The target is a nuclear transport factor 2-like protein from Comatulida.

Target sequence: MTAANPDPSQLLAQQFTGYFYEKFQSNREQLAPLFEETSTMTFEGACFKGREQIMAKLMSLPMNMQRILSTADCQALDNTFFIVFIVGQVKSDDDHPHGFAETFLLKNVNGQISIMNSFFRLILHNV

Starting nanobody, numbered sequentially along the chain: QVQLQESGGGLVQAGGSLRLSCAASGRLIFFPELGWYRQAPGKERELVATIRNDGSTNYADSVRGRFTIARDNAKNTVYLQMNSLNPEDTAVYYCNAKIGLKGTSDAFDYWGQGTQVTVSS

Predicted structure:
Amino acid sequence: MTAANPDPSQLLAQQFTGYFYEKFQSNREQLAPLFEETSTMTFEGACFKGREQIMAKLMSLPMNMQRILSTADCQALDNTFFIVFIVGQVKSDDDHPHGFAETFLLKNVNGQISIMNSFFRLILHNV
Amino acid sequence: QVQLQESGGGLVQAGGSLRLSCAASGRLIFFPELGWYRQAPGKERELVATIRNDGSTNYADSVRGRFTIARDNAKNTVYLQMNSLNPEDTAVYYCNAKIGLKGTSDAFDYWGQGTQVTVSS
């Protein structure tokens, strides 16, 4: 597959989302340091503030919950912040997969990436 | 998938100089740490020099005082000026860009394809 000269922010988004989803599935607790004390997650409309609340929610989700990336877009807002927007599918066992959308606001301070904000929504395919 | 492209390698006599360049598709300022590594035949890849956004540098002892790393964000390029070259500097030189993950020991590395430097006696 031939890729156009990818933007460094797009490459970071690809690697970050791969890292996040792999750790979520295999070793979820290792995601804790990426969230700051001021980080906020909105998950299906519910708000979780700070590392402790965010991780409690993430750890409550099914262990066999698998997220498969379809696309990821990234915009660098400046040298510190960038937004990653993800569309993909959520699978569990043999059930029909459901779409999801997820957004991260990532912060780069002194060469260290952390998550400032995130949003997760299932995309329901009912009419 | 190649994100970094080195140039400026070649054959040079001992005591000579070379300047390596590494250009990125996109903005190098996005990467807080840029560096040069080298690998001689039969040896492991080793650090040569790094430079951070704040201008701080780090050099391997074997090149300190002879090599200078610099970044030019306007040209989206990182350079390695190599002076007083000797045959032990012969290696493939690789450009590296690195960004870490807060609170972890993990980092994302981006590597170039490498450029050959050969120093003849």

All structures and binding effects described here come from computation, not from measurement.

The first mutant combines Gly26→Leu in the nanobody's CDR1 with Lys102→Thr in CDR3 and is predicted to weaken binding. Gly26 only grazes the target's Pro8, whereas Lys102 forms a salt bridge with the target's Glu36. Threonine is short and uncharged and cannot make that bridge, a plausible cost. The mutant cannot be placed reliably on the target, however, and either replacement could be responsible.

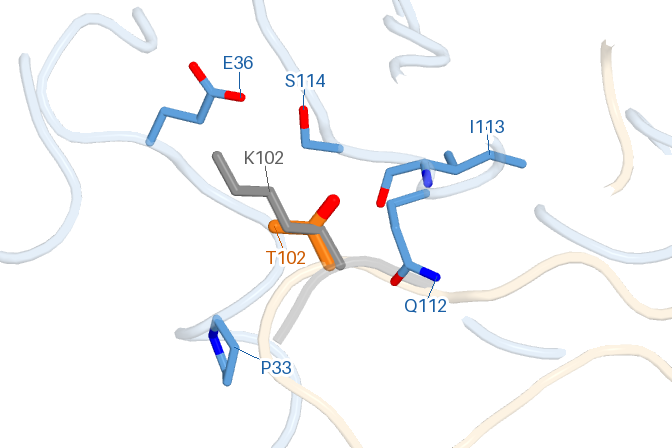
Lys102→Thr near the target's Glu36, Ile113 and Ser114, with the old side chain gray, the new one orange and target residues blue. These views use one predicted model apiece and draw its polar contacts as dashes; the text follows the consensus of the predictions, so the two can differ.

Ile29→Val in CDR1 and Ile99→Val in CDR3 are together predicted to be neutral. Val29 settles against the target's Asn79, which isoleucine scarcely reaches. Val99 keeps the target's Ile113 but lets go of Leu12 and Gly111. These small gains and losses may cancel, and the starting design remains the current lead.

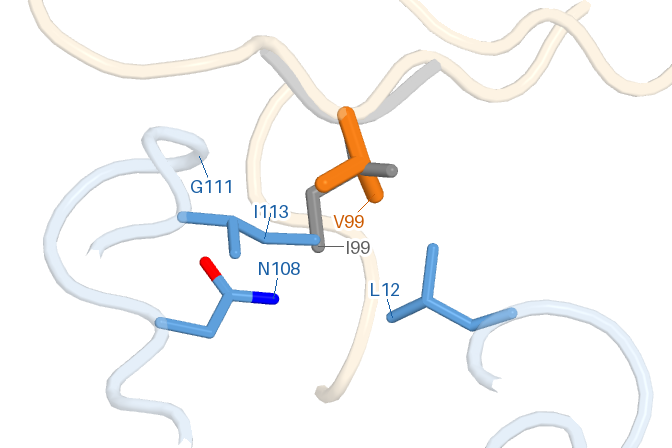
Ile99→Val with the target's Leu12, Asn108, Gly111 and Ile113.

With Phe30→Tyr in CDR1 and Tyr110→Trp in CDR3, the nanobody is expected to be a much stronger binder, and this mutant becomes the current lead. Tyr30 lies against the target's Asn79, while the nanobody's Leu28 and Phe31 take over Phe30's contacts with the target's Pro8, Phe82 and Asn108. Trp110 makes no lasting contact, giving up tyrosine's hold on the target's Leu11 and Gln15. The rearranged CDR1 may explain the gain, though neither replacement is tested alone.

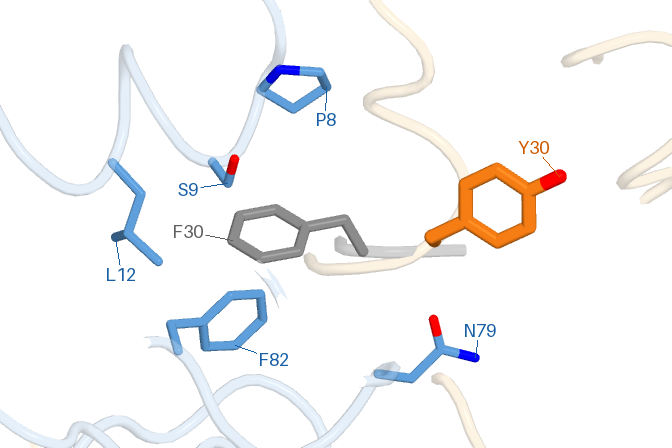
Phe30→Tyr among the target's Pro8, Ser9, Leu12, Asn79 and Phe82.

The CDR3 pair Phe108→Lys and Asp109→Gln comes out ahead in the prediction and is carried forward. Phe108 covers the target's Leu12, Gln15, Phe16 and Tyr19, but lysine touches only Gln15, and position 109 has no stable contact before or after. Those local changes do not explain the gain, which may come from a shift of the whole nanobody. In the new pose its Arg27 pairs with the target's Asp7, its Ile29 meets Ala76, and its Tyr30 lies against Pro8.

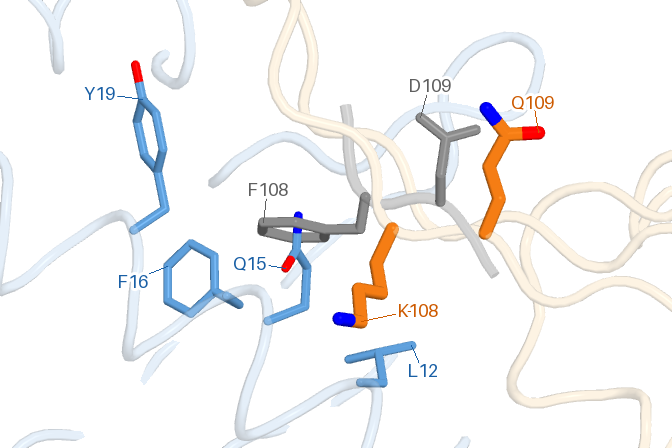
Phe108→Lys and Asp109→Gln with the target's Leu12, Gln15, Phe16 and Tyr19.

Phe31→Leu in CDR1 with Leu101→Phe in CDR3 scores below the current lead. Position 31 moves from the target's Pro8 to Leu11. Phe101 keeps the target's Phe16 and Tyr19 but trades Ile113 for Leu34, and the nanobody's Pro32 loses a backbone hydrogen bond to the target's Asn108. A rigid ring may fit this hydrophobic patch less well than leucine, although the CDR1 replacement could equally be the cause.

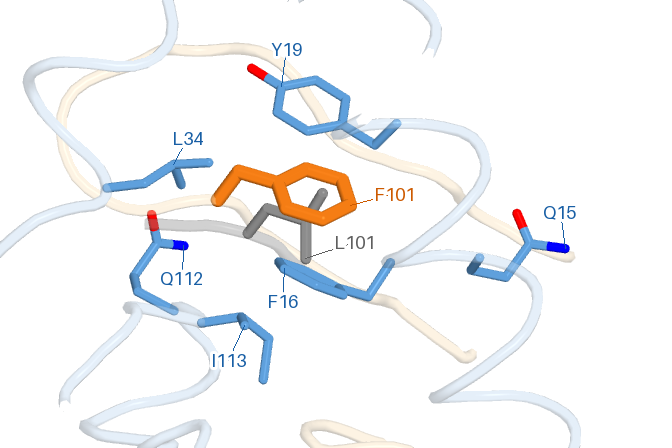
Leu101→Phe amid the target's Phe16, Tyr19, Leu34 and Ile113.

Predicted binding is essentially unchanged by Lys102→Arg and Thr104→Ala, both in CDR3, so neither is kept. Like lysine, arginine bridges to the target's Glu36, bonds backbone to backbone with Ile113 and sits near the like-charged Arg51. It also adds a hydrogen bond to the backbone of the target's Pro33. Alanine rests on the target's Tyr19 as threonine does, suggesting that the hydroxyl at position 104 is dispensable.

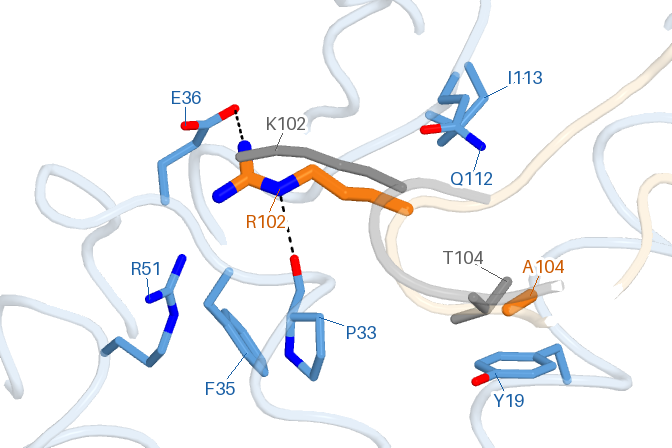
Lys102→Arg and Thr104→Ala near the target's Tyr19, Pro33, Glu36 and Arg51.

Phe31→Gly plus Lys102→Leu is predicted to be strongly deleterious. No dependable pose emerges, so the explanation rests on the old contacts. Glycine removes the ring that lies on the target's Pro8 and may loosen CDR1, while leucine cannot pair with the target's Glu36. Together with the threonine and arginine mutants, this suggests that position 102 prefers a positive charge, though each has a second replacement.

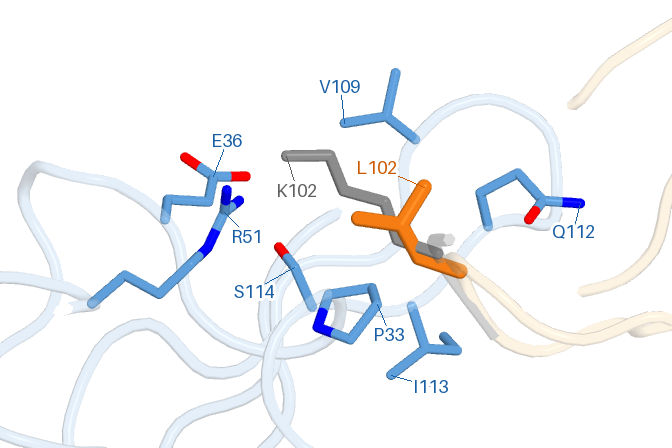
Lys102→Leu beside the target's Glu36, Val109, Ile113 and Ser114.

Ile29→Tyr in CDR1 and Arg52→Gln in CDR2 leave the nanobody far behind in the prediction. Tyrosine still touches the target's Ala76. Glutamine keeps arginine's contacts with the target's Asn110 and Gly111 and even gains a hydrogen bond to the Gly111 backbone. The nanobody's Ile99 loses the target's Leu11 but gains a bond to Gln15. These contacts do not account for so large a drop.

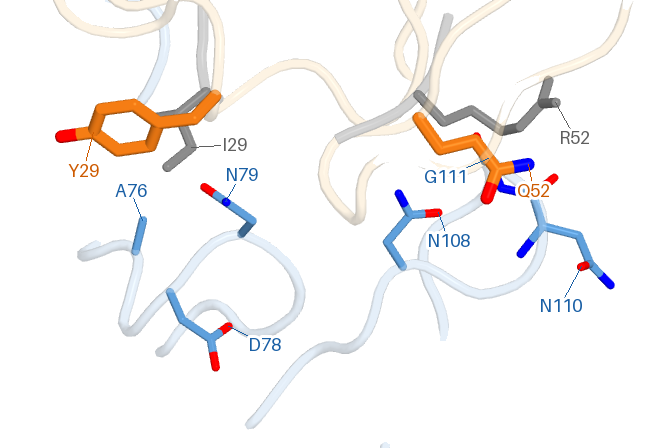
Ile29→Tyr and Arg52→Gln with the target's Ala76, Asn79, Asn110 and Gly111.

A mutant with Arg27→Gly and Tyr30→Arg, both in CDR1, is expected to be a much weaker binder. In the current lead, Tyr30 nestles among the target's Pro8, Ser9, Cys74, Gln75, Ala76 and Phe82 and hydrogen-bonds to the Ala76 backbone. Arginine abandons this site for the target's Asn79, and Gly27 forfeits the salt bridge to the target's Asp7. A flexible, charged side chain is probably a poor substitute for the enclosed ring.

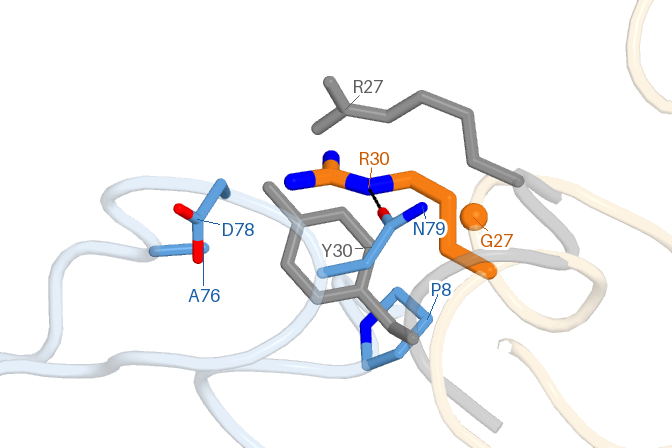
Tyr30→Arg and Arg27→Gly near the target's Pro8, Ala76, Asp78 and Asn79, with the old binder laid onto the new pose.

Glu33→Gln in CDR1 with Leu101→Ile in CDR3 scores about level with the current lead, which stays in place. Either side chain at position 33 just brushes the target's Asn110 and Gly111. Ile101 keeps the target's Tyr19 and exchanges Phe16 and Ile113 for Gln15 and Leu34. The patch seems to accept either branched aliphatic residue.

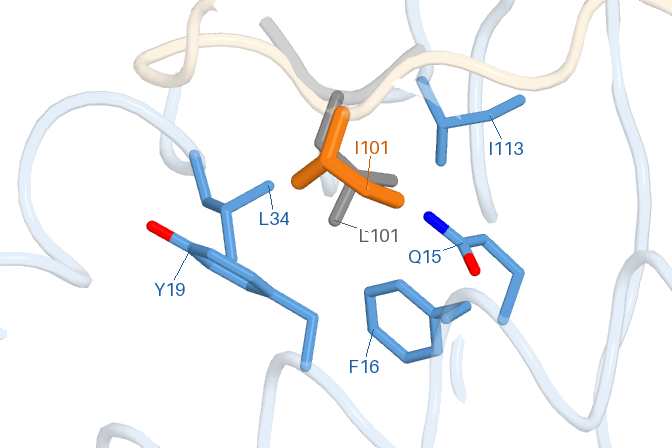
Leu101→Ile among the target's Gln15, Phe16, Tyr19, Leu34 and Ile113.

Tyr30→Arg returns, now with Thr104→Glu in CDR3, and the pair is predicted to weaken binding. Arginine reaches the target's Pro8 and Ala76 this time but lacks tyrosine's wider packing and its hydrogen bond. Glu104 stays on the target's Tyr19 and adds a hydrogen bond to Gln15. Since both Arg30 mutants fall behind, the missing tyrosine is the likelier cause.

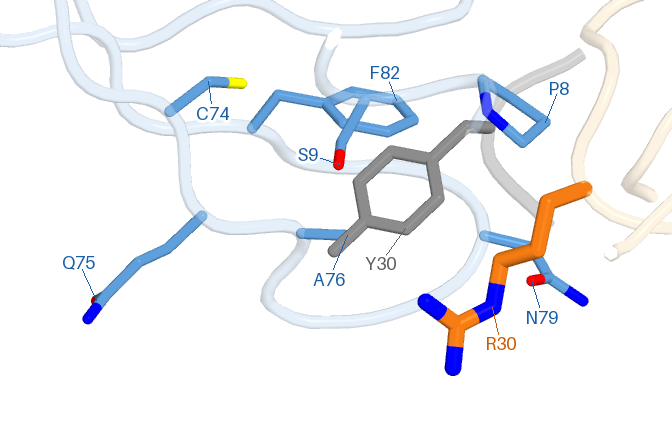
Tyr30→Arg with the target's Pro8, Ser9, Cys74, Gln75, Ala76 and Phe82.

For Glu33→Ser with Asn53→Leu in CDR2, the prediction is a large loss of binding. Serine, like glutamate, hardly meets the target. Leu53 touches the target's Asn79 and Phe82, but its side chain cannot reproduce asparagine's hydrogen bond to the Asn79 backbone. The nanobody's Arg27 and Pro32 also lose their polar links to the target. This loop of the target may need a polar partner more than extra hydrophobic contact.

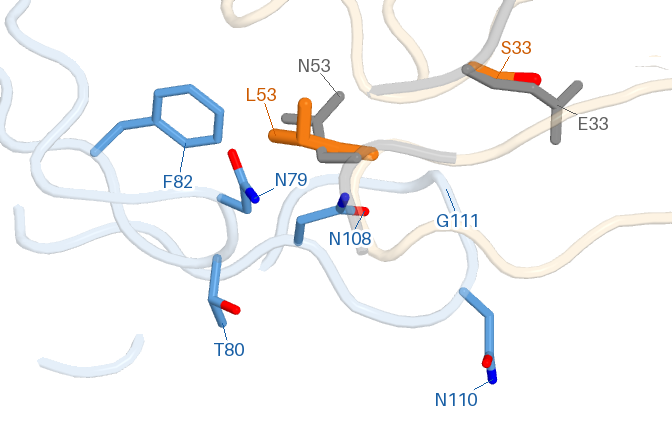
Asn53→Leu and Glu33→Ser near the target's Asn79, Phe82, Asn110 and Gly111.

The CDR1 replacements Arg27→Met and Pro32→Phe score far below the current lead. Methionine swaps the salt bridge with the target's Asp7 for packing against Pro8 and Leu11. Pro32 fits against the target's Gly111 and Ile113 and bonds through its backbone to Asn108, whereas phenylalanine touches only Pro8. The pose shifts as well, perhaps because proline's compact, rigid ring helps set the shape of CDR1.

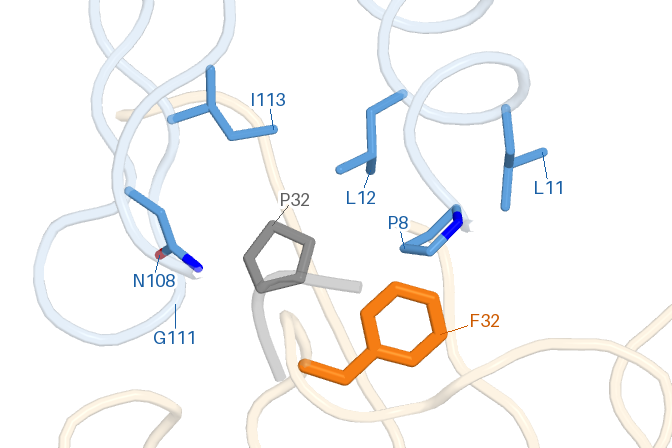
Pro32→Phe with the target's Pro8, Asn108, Gly111 and Ile113.

Glu33→Ile together with Arg52→His is predicted to weaken binding sharply. Isoleucine gains firmer contact with the target's Asn110 and Gly111, while the shorter histidine retains only Asn110. The nanobody's Ile29 and Tyr30 lose the target's Ala76 and Pro8, respectively. Both mutants lacking Arg52 fall far behind, so its length or charge may matter, though neither isolates it.

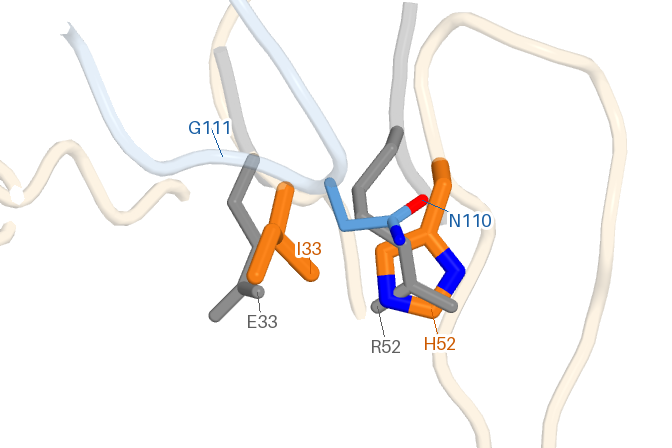
Arg52→His and Glu33→Ile beside the target's Asn110 and Gly111.

Gly26→Val in CDR1 and Asp54→Tyr in CDR2 are predicted to be beneficial, and this mutant becomes the current lead. Both old residues sit at the very edge of contact. Valine now presses against the target's Pro6 and Pro8, tyrosine rests on its Thr80, and the backbones of the nanobody's Ile29 and Phe31 bond to its Asn79. The added contact at the rim appears to outweigh the loss of Arg27's salt bridge and Asn53's bond to the Asn79 backbone, so neither looks essential. The gain also cautions against blaming the earlier Gly26→Leu mutant simply on losing glycine.

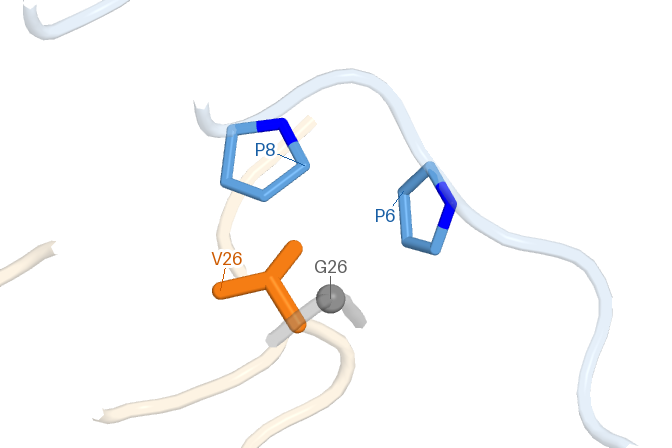
Gly26→Val against the target's Pro6 and Pro8.

Tyr30→Met with Tyr54→Gly comes out far behind in the prediction, with no trustworthy pose. Methionine has neither the ring that packs among the target's Pro8, Ser9, Ala76 and Phe82 nor a hydroxyl to bond with the Ala76 backbone. Glycine leaves no side chain to rest on the target's Thr80. Either loss could matter, and the result agrees with the other mutants that give up Tyr30.

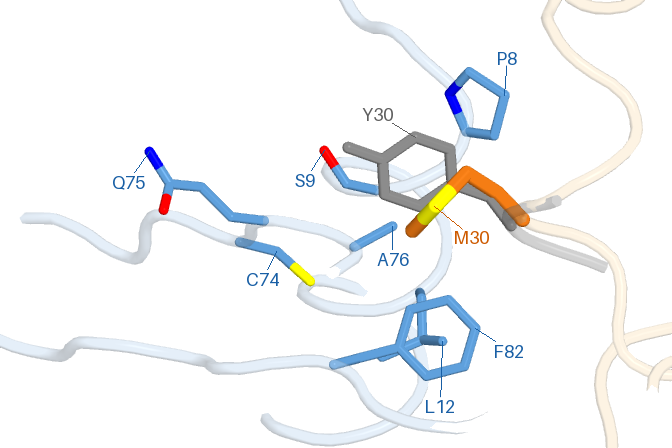
Tyr30→Met among the target's Pro8, Ser9, Ala76 and Phe82.

The best design overall carries Gly26→Val, Phe30→Tyr, Asp54→Tyr, Phe108→Lys, Asp109→Gln and Tyr110→Trp. It is expected to be a much stronger binder than the starting nanobody, and its interface is modelled with confidence.

Final sequence: QVQLQESGGGLVQAGGSLRLSCAASVRLIYFPELGWYRQAPGKERELVATIRNYGSTNYADSVRGRFTIARDNAKNTVYLQMNSLNPEDTAVYYCNAKIGLKGTSDAKQWWGQGTQVTVSS

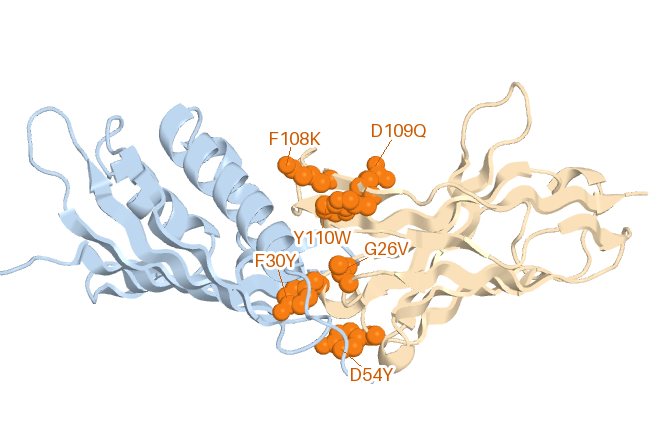
The whole final complex, with the target pale blue, the binder pale orange and the side chains that differ from the start shown as orange spheres.

The predictions favor a binder that grips this target with all three CDRs, although the paired replacements make each individual preference an inference. In CDR1, they favor tyrosine at 30, lodged between the target's Pro8 and Phe82 and bonded to the Ala76 backbone. Phenylalanine at 31 and proline at 32 appear to support that loop, and valine at 26 suits the target's Pro6 and Pro8. In CDR2, they favor arginine at 52 against the target's Asn110 and Gly111, asparagine at 53 to hydrogen-bond with Thr80 and Asn108, and tyrosine at 54 on Thr80.

In CDR3, the predictions favor backbone pairing of positions 100 and 102 with the target's Ile113, leucine or isoleucine at 101 near Tyr19, and lysine or arginine at 102 facing Glu36. Position 104 tolerates alanine, and 108 need not be aromatic. The changes to avoid, on this computed evidence, are arginine or methionine at 30, a bulky ring at 32, a shorter side chain at 52, leucine at 53 and loss of the positive charge at 102.